Fitting a nanobody to the helices of ExsA

The site on this target, exoenzyme S synthesis regulatory protein ExsA from Methylobrevis pamukkalensis, poses a problem of mixed chemistry. Its helices and adjoining loops set nonpolar side chains among arginines, a glutamate and glutamines, so a binder must cover greasy surface without stranding polar groups. All structures and binding effects here are computed predictions, not experimental measurements.

Target sequence: MDRLLEFVEAHLEDDLSVEDLAKALDLSRFHFSRIFRTTTSQSPYQFLLERRIRRSTDLLRSSTLSIAEIATKCGFRSVPQFEEAFRRGIGVRPIRYRADLE

Starting nanobody: QVQLQESGGGLVQAGGSLRVSCAASGRPVSRYSIAWFRQAPGKEREFLAAMNEFGTTLYGDSVRGRFTISRDYAKNSVDLQLDGLRPEDTAVYYCAAKSGLFLTGDSSEYAYWGQGTQVTVSS

This is the structural model for those sequences.
Amino acid sequence: MDRLLEFVEAHLEDDLSVEDLAKALDLSRFHFSRIFRTTTSQSPYQFLLERRIRRSTDLLRSSTLSIAEIATKCGFRSVPQFEEAFRRGIGVRPIRYRADLE
Amino acid sequence: QVQLQESGGGLVQAGGSLRVSCAASGRPVSRYSIAWFRQAPGKEREFLAAMNEFGTTLYGDSVRGRFTISRDYAKNSVDLQLDGLRPEDTAVYYCAAKSGLFLTGDSSEYAYWGQGTQVTVSS
């Protein structure tokens, strides 16, 4: 089970779907999601989204990358998707979060 | 591993206020998403409010504007301020914890629960 979590963490940047992760582990999406939820108490989608958001907070703090560049590096398909997920998790928009760190 | 402890319940007259607190042993409570629920006798458990480690909040519809969730850094607690109390607010108030950032009112998503604190509102 720890290897499953390590695999997911290693591929956060790769723009992989939950289906892609399940396939890489030779599991059906249903079987993968069930095992993952039993292990982590989260769905694979929610966990992946959370890890991407946490990575983005690190990049906002440690770099001068634009919001769009960060969204791409964290595996988001669009800036609007990134901003909505970020706001739901962190409570403010990414640009505001960066401003508040200073 | 984490033990949650509620405090601050009691008897109060209608229109009054109470503050209930949720503290954790072991790990800091700030590492979890913390929610407050309540359950009156014969009723289903009701979601009140939640806060994640970044301070993001979610409120239940029935209590919006009357109850306020906040973090007390000195006490390492997540508190719920109960204002404008009514007899129908009488219930056991529970805190609950989950890992993860995304808040929900679904009680099945919360892994750790306190034993509850009784709030009784007299007319």

Numbering is sequential along each chain, with no antibody scheme. Initially, the binder's CDR2 loop lies against target G89, I90 and G91, while binder E53 forms a salt bridge with target R54. In CDR3, L101 and F102 pack around target E50, and E109 pairs with target R37. Each trial edits the best design so far and is compared with it.

1. Is predicted binding gained or reduced with N52M, L101F and F102K? Greatly reduced. No reliable complex emerges, so only the old contacts can guide us. Methionine cannot reproduce N52's side-chain hydrogen bond to the target G89 backbone, and lysine brings positive charge where F102 packs on target L49 and R88. Either could hurt.

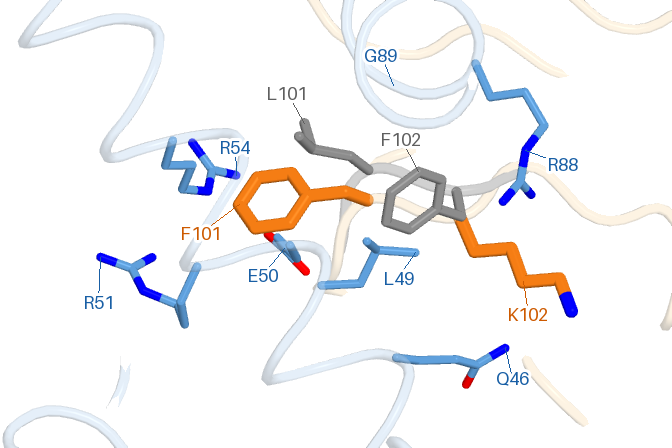
L101F and F102K overlaid on the earlier pose near target L49, E50, R54 and R88, with old side chains gray, new ones orange and target residues blue. Dashes in these pictures mark polar contacts in a single prediction; only those that persist from model to model count as bonds in the text.

2. Would E53K with F102Y be expected to mature affinity? No, predicted affinity erodes sharply, and the pose is uncertain. Reversing binder E53's charge probably turns its attraction to target R54 into repulsion. Tyrosine also adds a hydroxyl that may lack a partner near target L49.

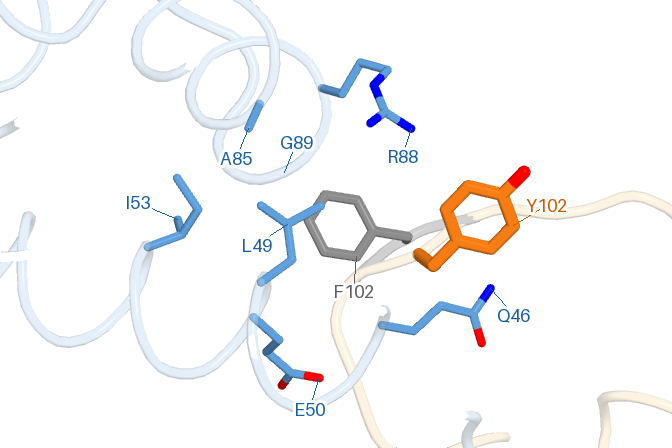
F102Y overlaid on the earlier pose near target L49, E50 and R88.

3. Do F54Q, G100Y and F102H make the modelled binder bind better? No, much worse, with no dependable placement. The phenylalanines that cover target I90 and L49 both become more polar, and a large ring replaces a glycine that only grazes target Q42 and E50. Lost packing and crowding are both plausible.

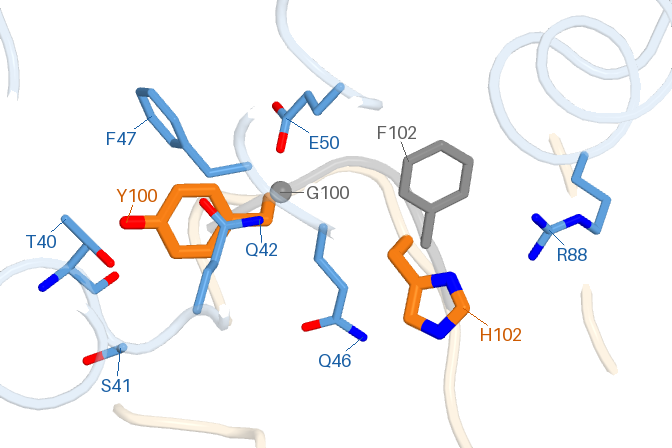
F102H and G100Y overlaid on the earlier pose near target Q42, Q46 and E50.

4. What do F54M, G100Q and F102I do to predicted affinity? They reduce it greatly, leaving the binding mode unresolved. Binder positions 54 and 102 stay nonpolar but change shape, while position 100 gains a long side chain near target Q42. These effects cannot be separated.

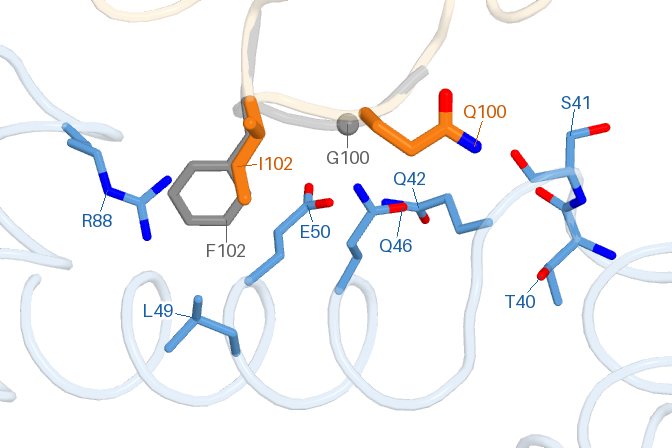
F102I and G100Q overlaid on the earlier pose near target Q42, L49 and E50.

5. For predicted binding, is T56V with L101F an upgrade or a downgrade? An upgrade, and both edits carry forward. Valine gives up threonine's hydrogen bonds to the target backbone at G89, I90 and G91. F101, however, keeps leucine's packing on target E50, R54 and G89 and reaches I53, while the backbones of binder F101 and F102 now hydrogen-bond to target E50. The broader ring probably seats CDR3 better, though it is not tested alone.

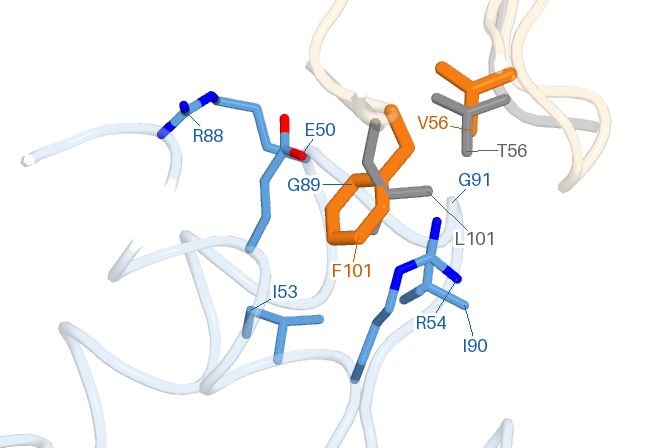
L101F and T56V beside target E50, I53, R54 and G89 to G91.

6. Do N52A, V56I and E109D gain or lose modelled binding? They lose a great deal, and no convincing pose remains. Binder V56 and E109 make only glancing contacts at this stage, so suspicion falls on alanine, which removes N52's hydrogen bond to the target G89 backbone.

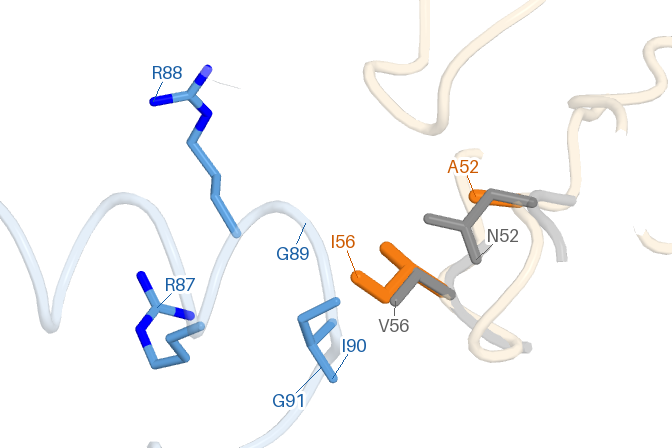
V56I and N52A overlaid on the earlier pose near target R88 to G91.

7. Would R31L, F54S and F102N count as affinity-maturing? No, computed affinity falls steeply, and the complex is poorly defined. Removing R31 from CDR1 should ease repulsion from target R51, but small polar residues replace the rings covering target I90 and L49, which likely costs more.

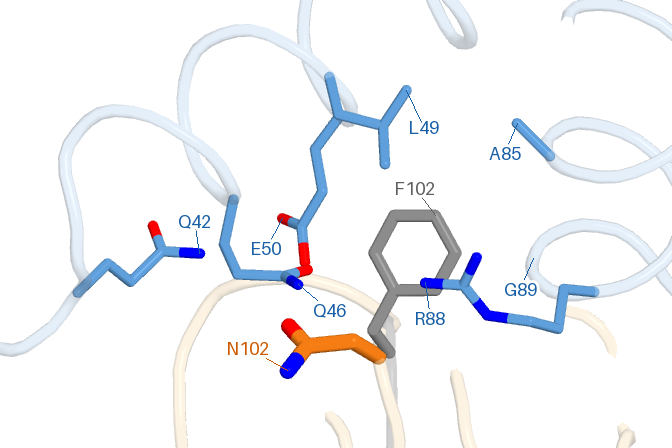
F102N overlaid on the earlier pose near target L49, E50 and R88.

8. Do G100I and A111H improve predicted binding? No, it is worse. I100 packs on target Q42, F47 and E50, where glycine makes little contact, and H111 merely brushes target S41 and Q42. Yet binder F102 loses its backbone hydrogen bond to target E50. The branched side chain may gain packing at the expense of loop geometry.

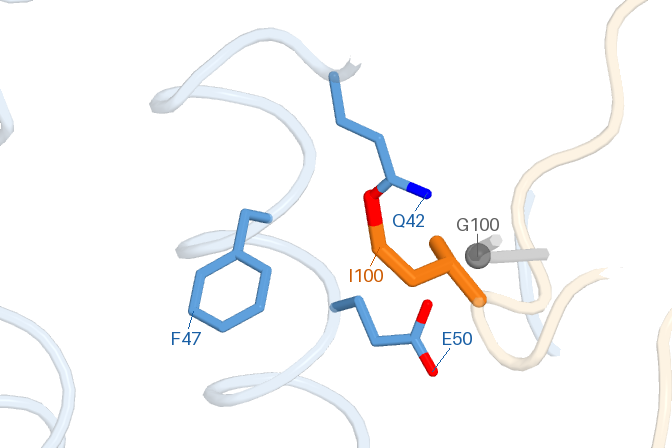
G100I beside target Q42, F47 and E50.

9. What happens to modelled affinity with S30A, S99R and F101M? It stays about the same, and the edits are not kept. M101 retains the ring's contacts and adds target I90, suggesting that a flexible nonpolar chain also fits. In exchange, binder position 99 loosens against target Q42, and F102 loses its backbone bond to target E50. Binder position 30 makes no lasting contact either way.

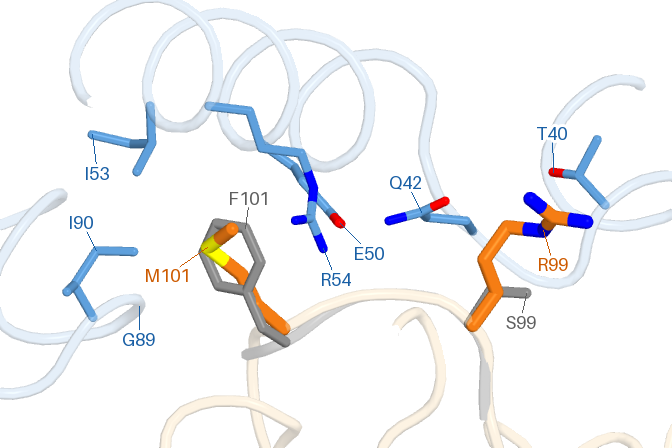
F101M and S99R beside target Q42, E50, I53 and I90.

10. Is the R31Y, G100K and F102E variant a predicted upgrade or downgrade? A large downgrade, without a trustworthy pose. Glutamate puts negative charge where F102 packs on target L49 and the acidic E50, and lysine may be too long for binder position 100. Any relief from removing R31 near target R51 is hidden.

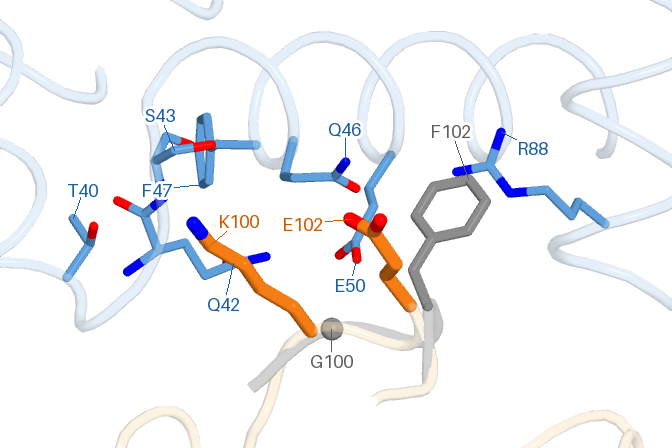
F102E and G100K overlaid on the earlier pose near target Q42, E50 and R88.

11. Is computed binding gained or reduced with R31S, K98N and F101W? Heavily reduced, with the placement in doubt. Tryptophan may be too bulky for the space F101 fills beside target I53 and R54. Binder K98 also loses its charge near target E50, although that contact is slight.

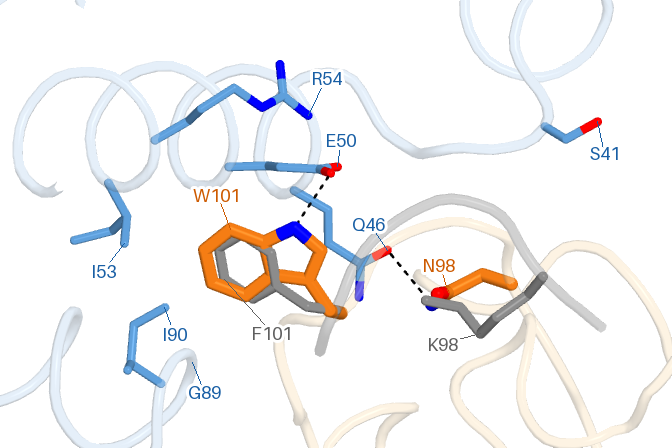
F101W and K98N near target Q46, E50, I53 and R54.

12. Would S99R, F102I and S108D be expected to mature affinity? Yes, predicted affinity improves, and all three carry forward. I102 keeps target L49 and E50, trades R88 and G89 for I53, and gives up the backbone bond to E50. R99 hydrogen-bonds to the target T40 backbone, and D108's backbone bonds to target R37. Binder K98 gains a hydrogen bond to target Q46, L103 pairs backbones with target R88, and V56 packs on target G91, while binder E53 and F54 lose their hold on target R54 and I90. The binder seems to resettle around the smaller residue. F102I also appears in trial 4, so its companions evidently matter.

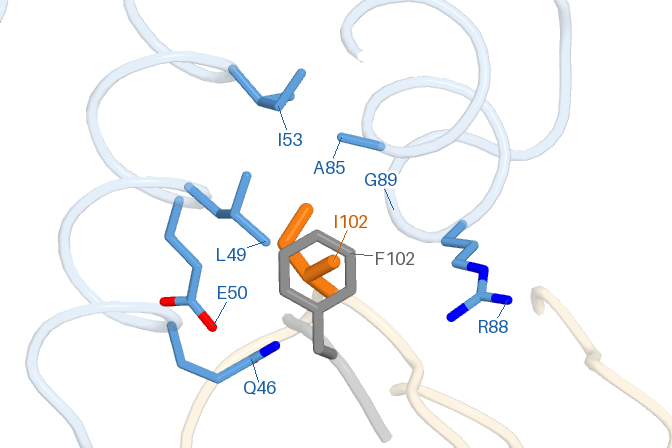
F102I beside target L49, E50, I53 and R88.

13. Do R99N, G100N and S107E make the model bind better? Yes, predicted binding goes up, and the set is kept. N100 hydrogen-bonds to target Q42 and the Q46 backbone, and packs on both and on E50. Binder Y112 gains a hydrogen bond to target S41. N99 surrenders arginine's bond to target T40, and E107, like the serine before it, has no stable contact. The likeliest contributor is N100, whose short amide can satisfy polar groups that isoleucine cannot.

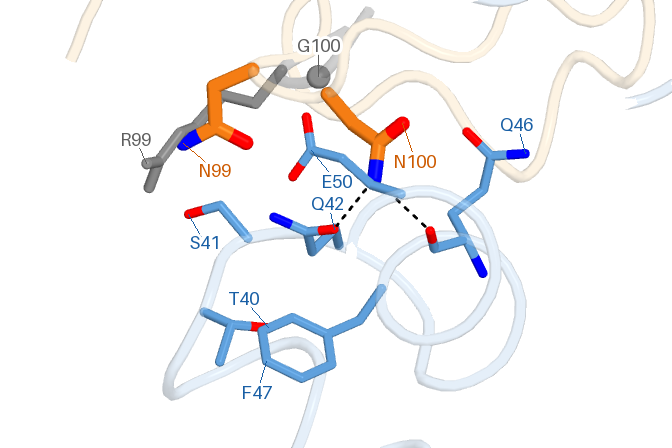
G100N and R99N beside target T40, Q42, Q46 and E50.

14. What do K98Q, N99I and G105S do to predicted affinity? They leave it essentially alone and are not adopted. Q98 preserves lysine's hydrogen bond to target Q46, suggesting that charge is optional there, and S105 skims target R88 as glycine does. I99 packs on target Q42, and binder I102 gains a backbone bond to target Q46, yet these additions bring no clear benefit.

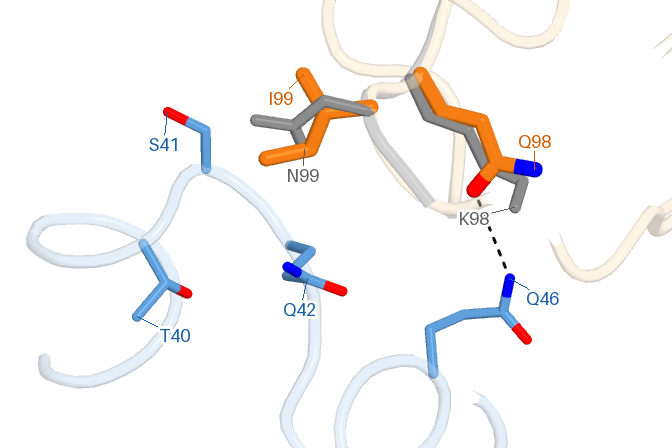
N99I and K98Q beside target Q42 and Q46.

15. Are L58E, F101A and L103W an upgrade or a downgrade for modelled binding? A severe downgrade, with no reliable arrangement. Alanine probably leaves a gap where F101 covers target I53 and R54, and tryptophan may disturb L103's backbone pairing with target R88. E58 could attract target R87 and R88, but no rescue is seen.

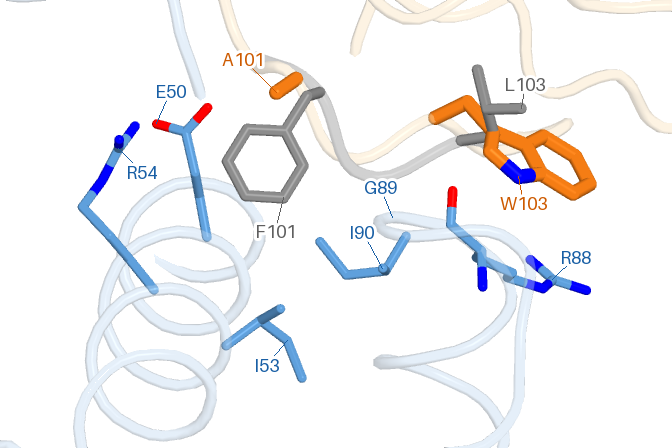
F101A and L103W overlaid on the earlier pose near target I53, R54 and R88.

16. Is predicted binding gained or reduced with V56S, N99R and I102F? Much reduced, and the pose is doubtful. Serine offers less nonpolar surface than V56, which now packs on target I90 and G91. Binder R99 and F102 have each served in earlier best designs, but may not suit the loop with N100 present.

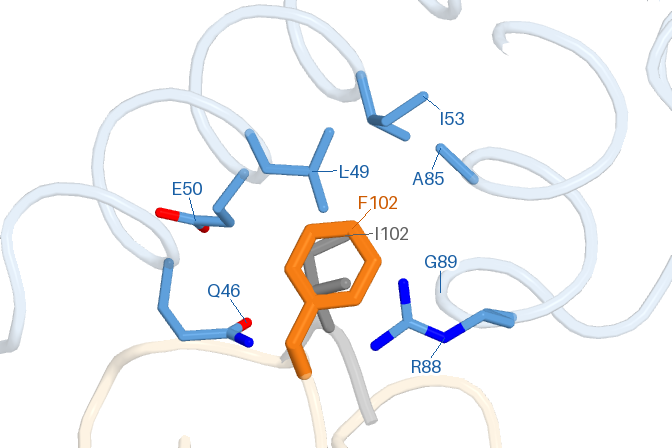
I102F near target L49, E50, I53 and R88.

17. Would N99S with I102F mature affinity? No, predicted affinity erodes badly. F102 leaves target I53 for R88 and G89, while S99 makes only light contacts. Binder E53 and F54 regain target R54 and I90, and N100 bonds to target E50, but V56 loses its packing and K98 its bond to target Q46. The ring probably pushes the binder toward its older seating, although N99S may contribute.

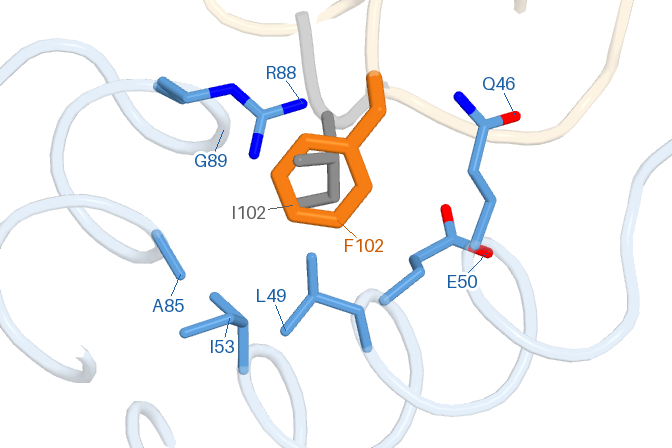
I102F beside target L49, I53, R88 and G89.

The overall best design comes from trial 13. It carries T56V, S99N, G100N, L101F, F102I, S107E and S108D, and is predicted to bind far better than the start, with a confidently modelled interface.

Final sequence: QVQLQESGGGLVQAGGSLRVSCAASGRPVSRYSIAWFRQAPGKEREFLAAMNEFGVTLYGDSVRGRFTISRDYAKNSVDLQLDGLRPEDTAVYYCAAKNNFILTGDEDEYAYWGQGTQVTVSS

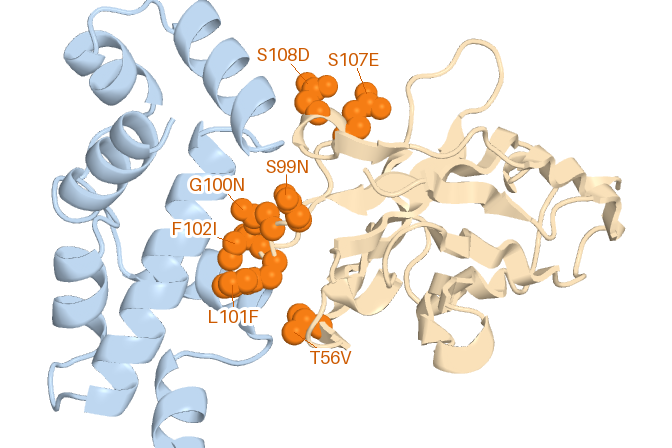
The final complex, with the target pale blue, the binder pale orange and side chains changed from the start as orange spheres.

The predictions favor a nonpolar CDR3 core against target L49, E50, I53 and R54: phenylalanine or perhaps methionine at binder position 101, and isoleucine at 102 in the final loop. Beside it, they favor a short amide at 100 and a hydrogen-bond donor at 98, facing target Q42 and Q46. CDR2 contributes N52's bond to the target G89 backbone and V56's packing on target I90 and G91. Around the edge, the backbones of binder L103 and D108 engage target R88 and R37, while binder E109 and Y112 bond to target S43 and S41. Binder position 99 appears more tolerant.

Because edits come in groups, the cautions are inferences too. The predictions argue against polar or charged residues at binder position 102, very small or very large ones at 101, long or bulky ones at 100, and losing N52. Once N100 is in place, they also disfavor restoring phenylalanine at 102.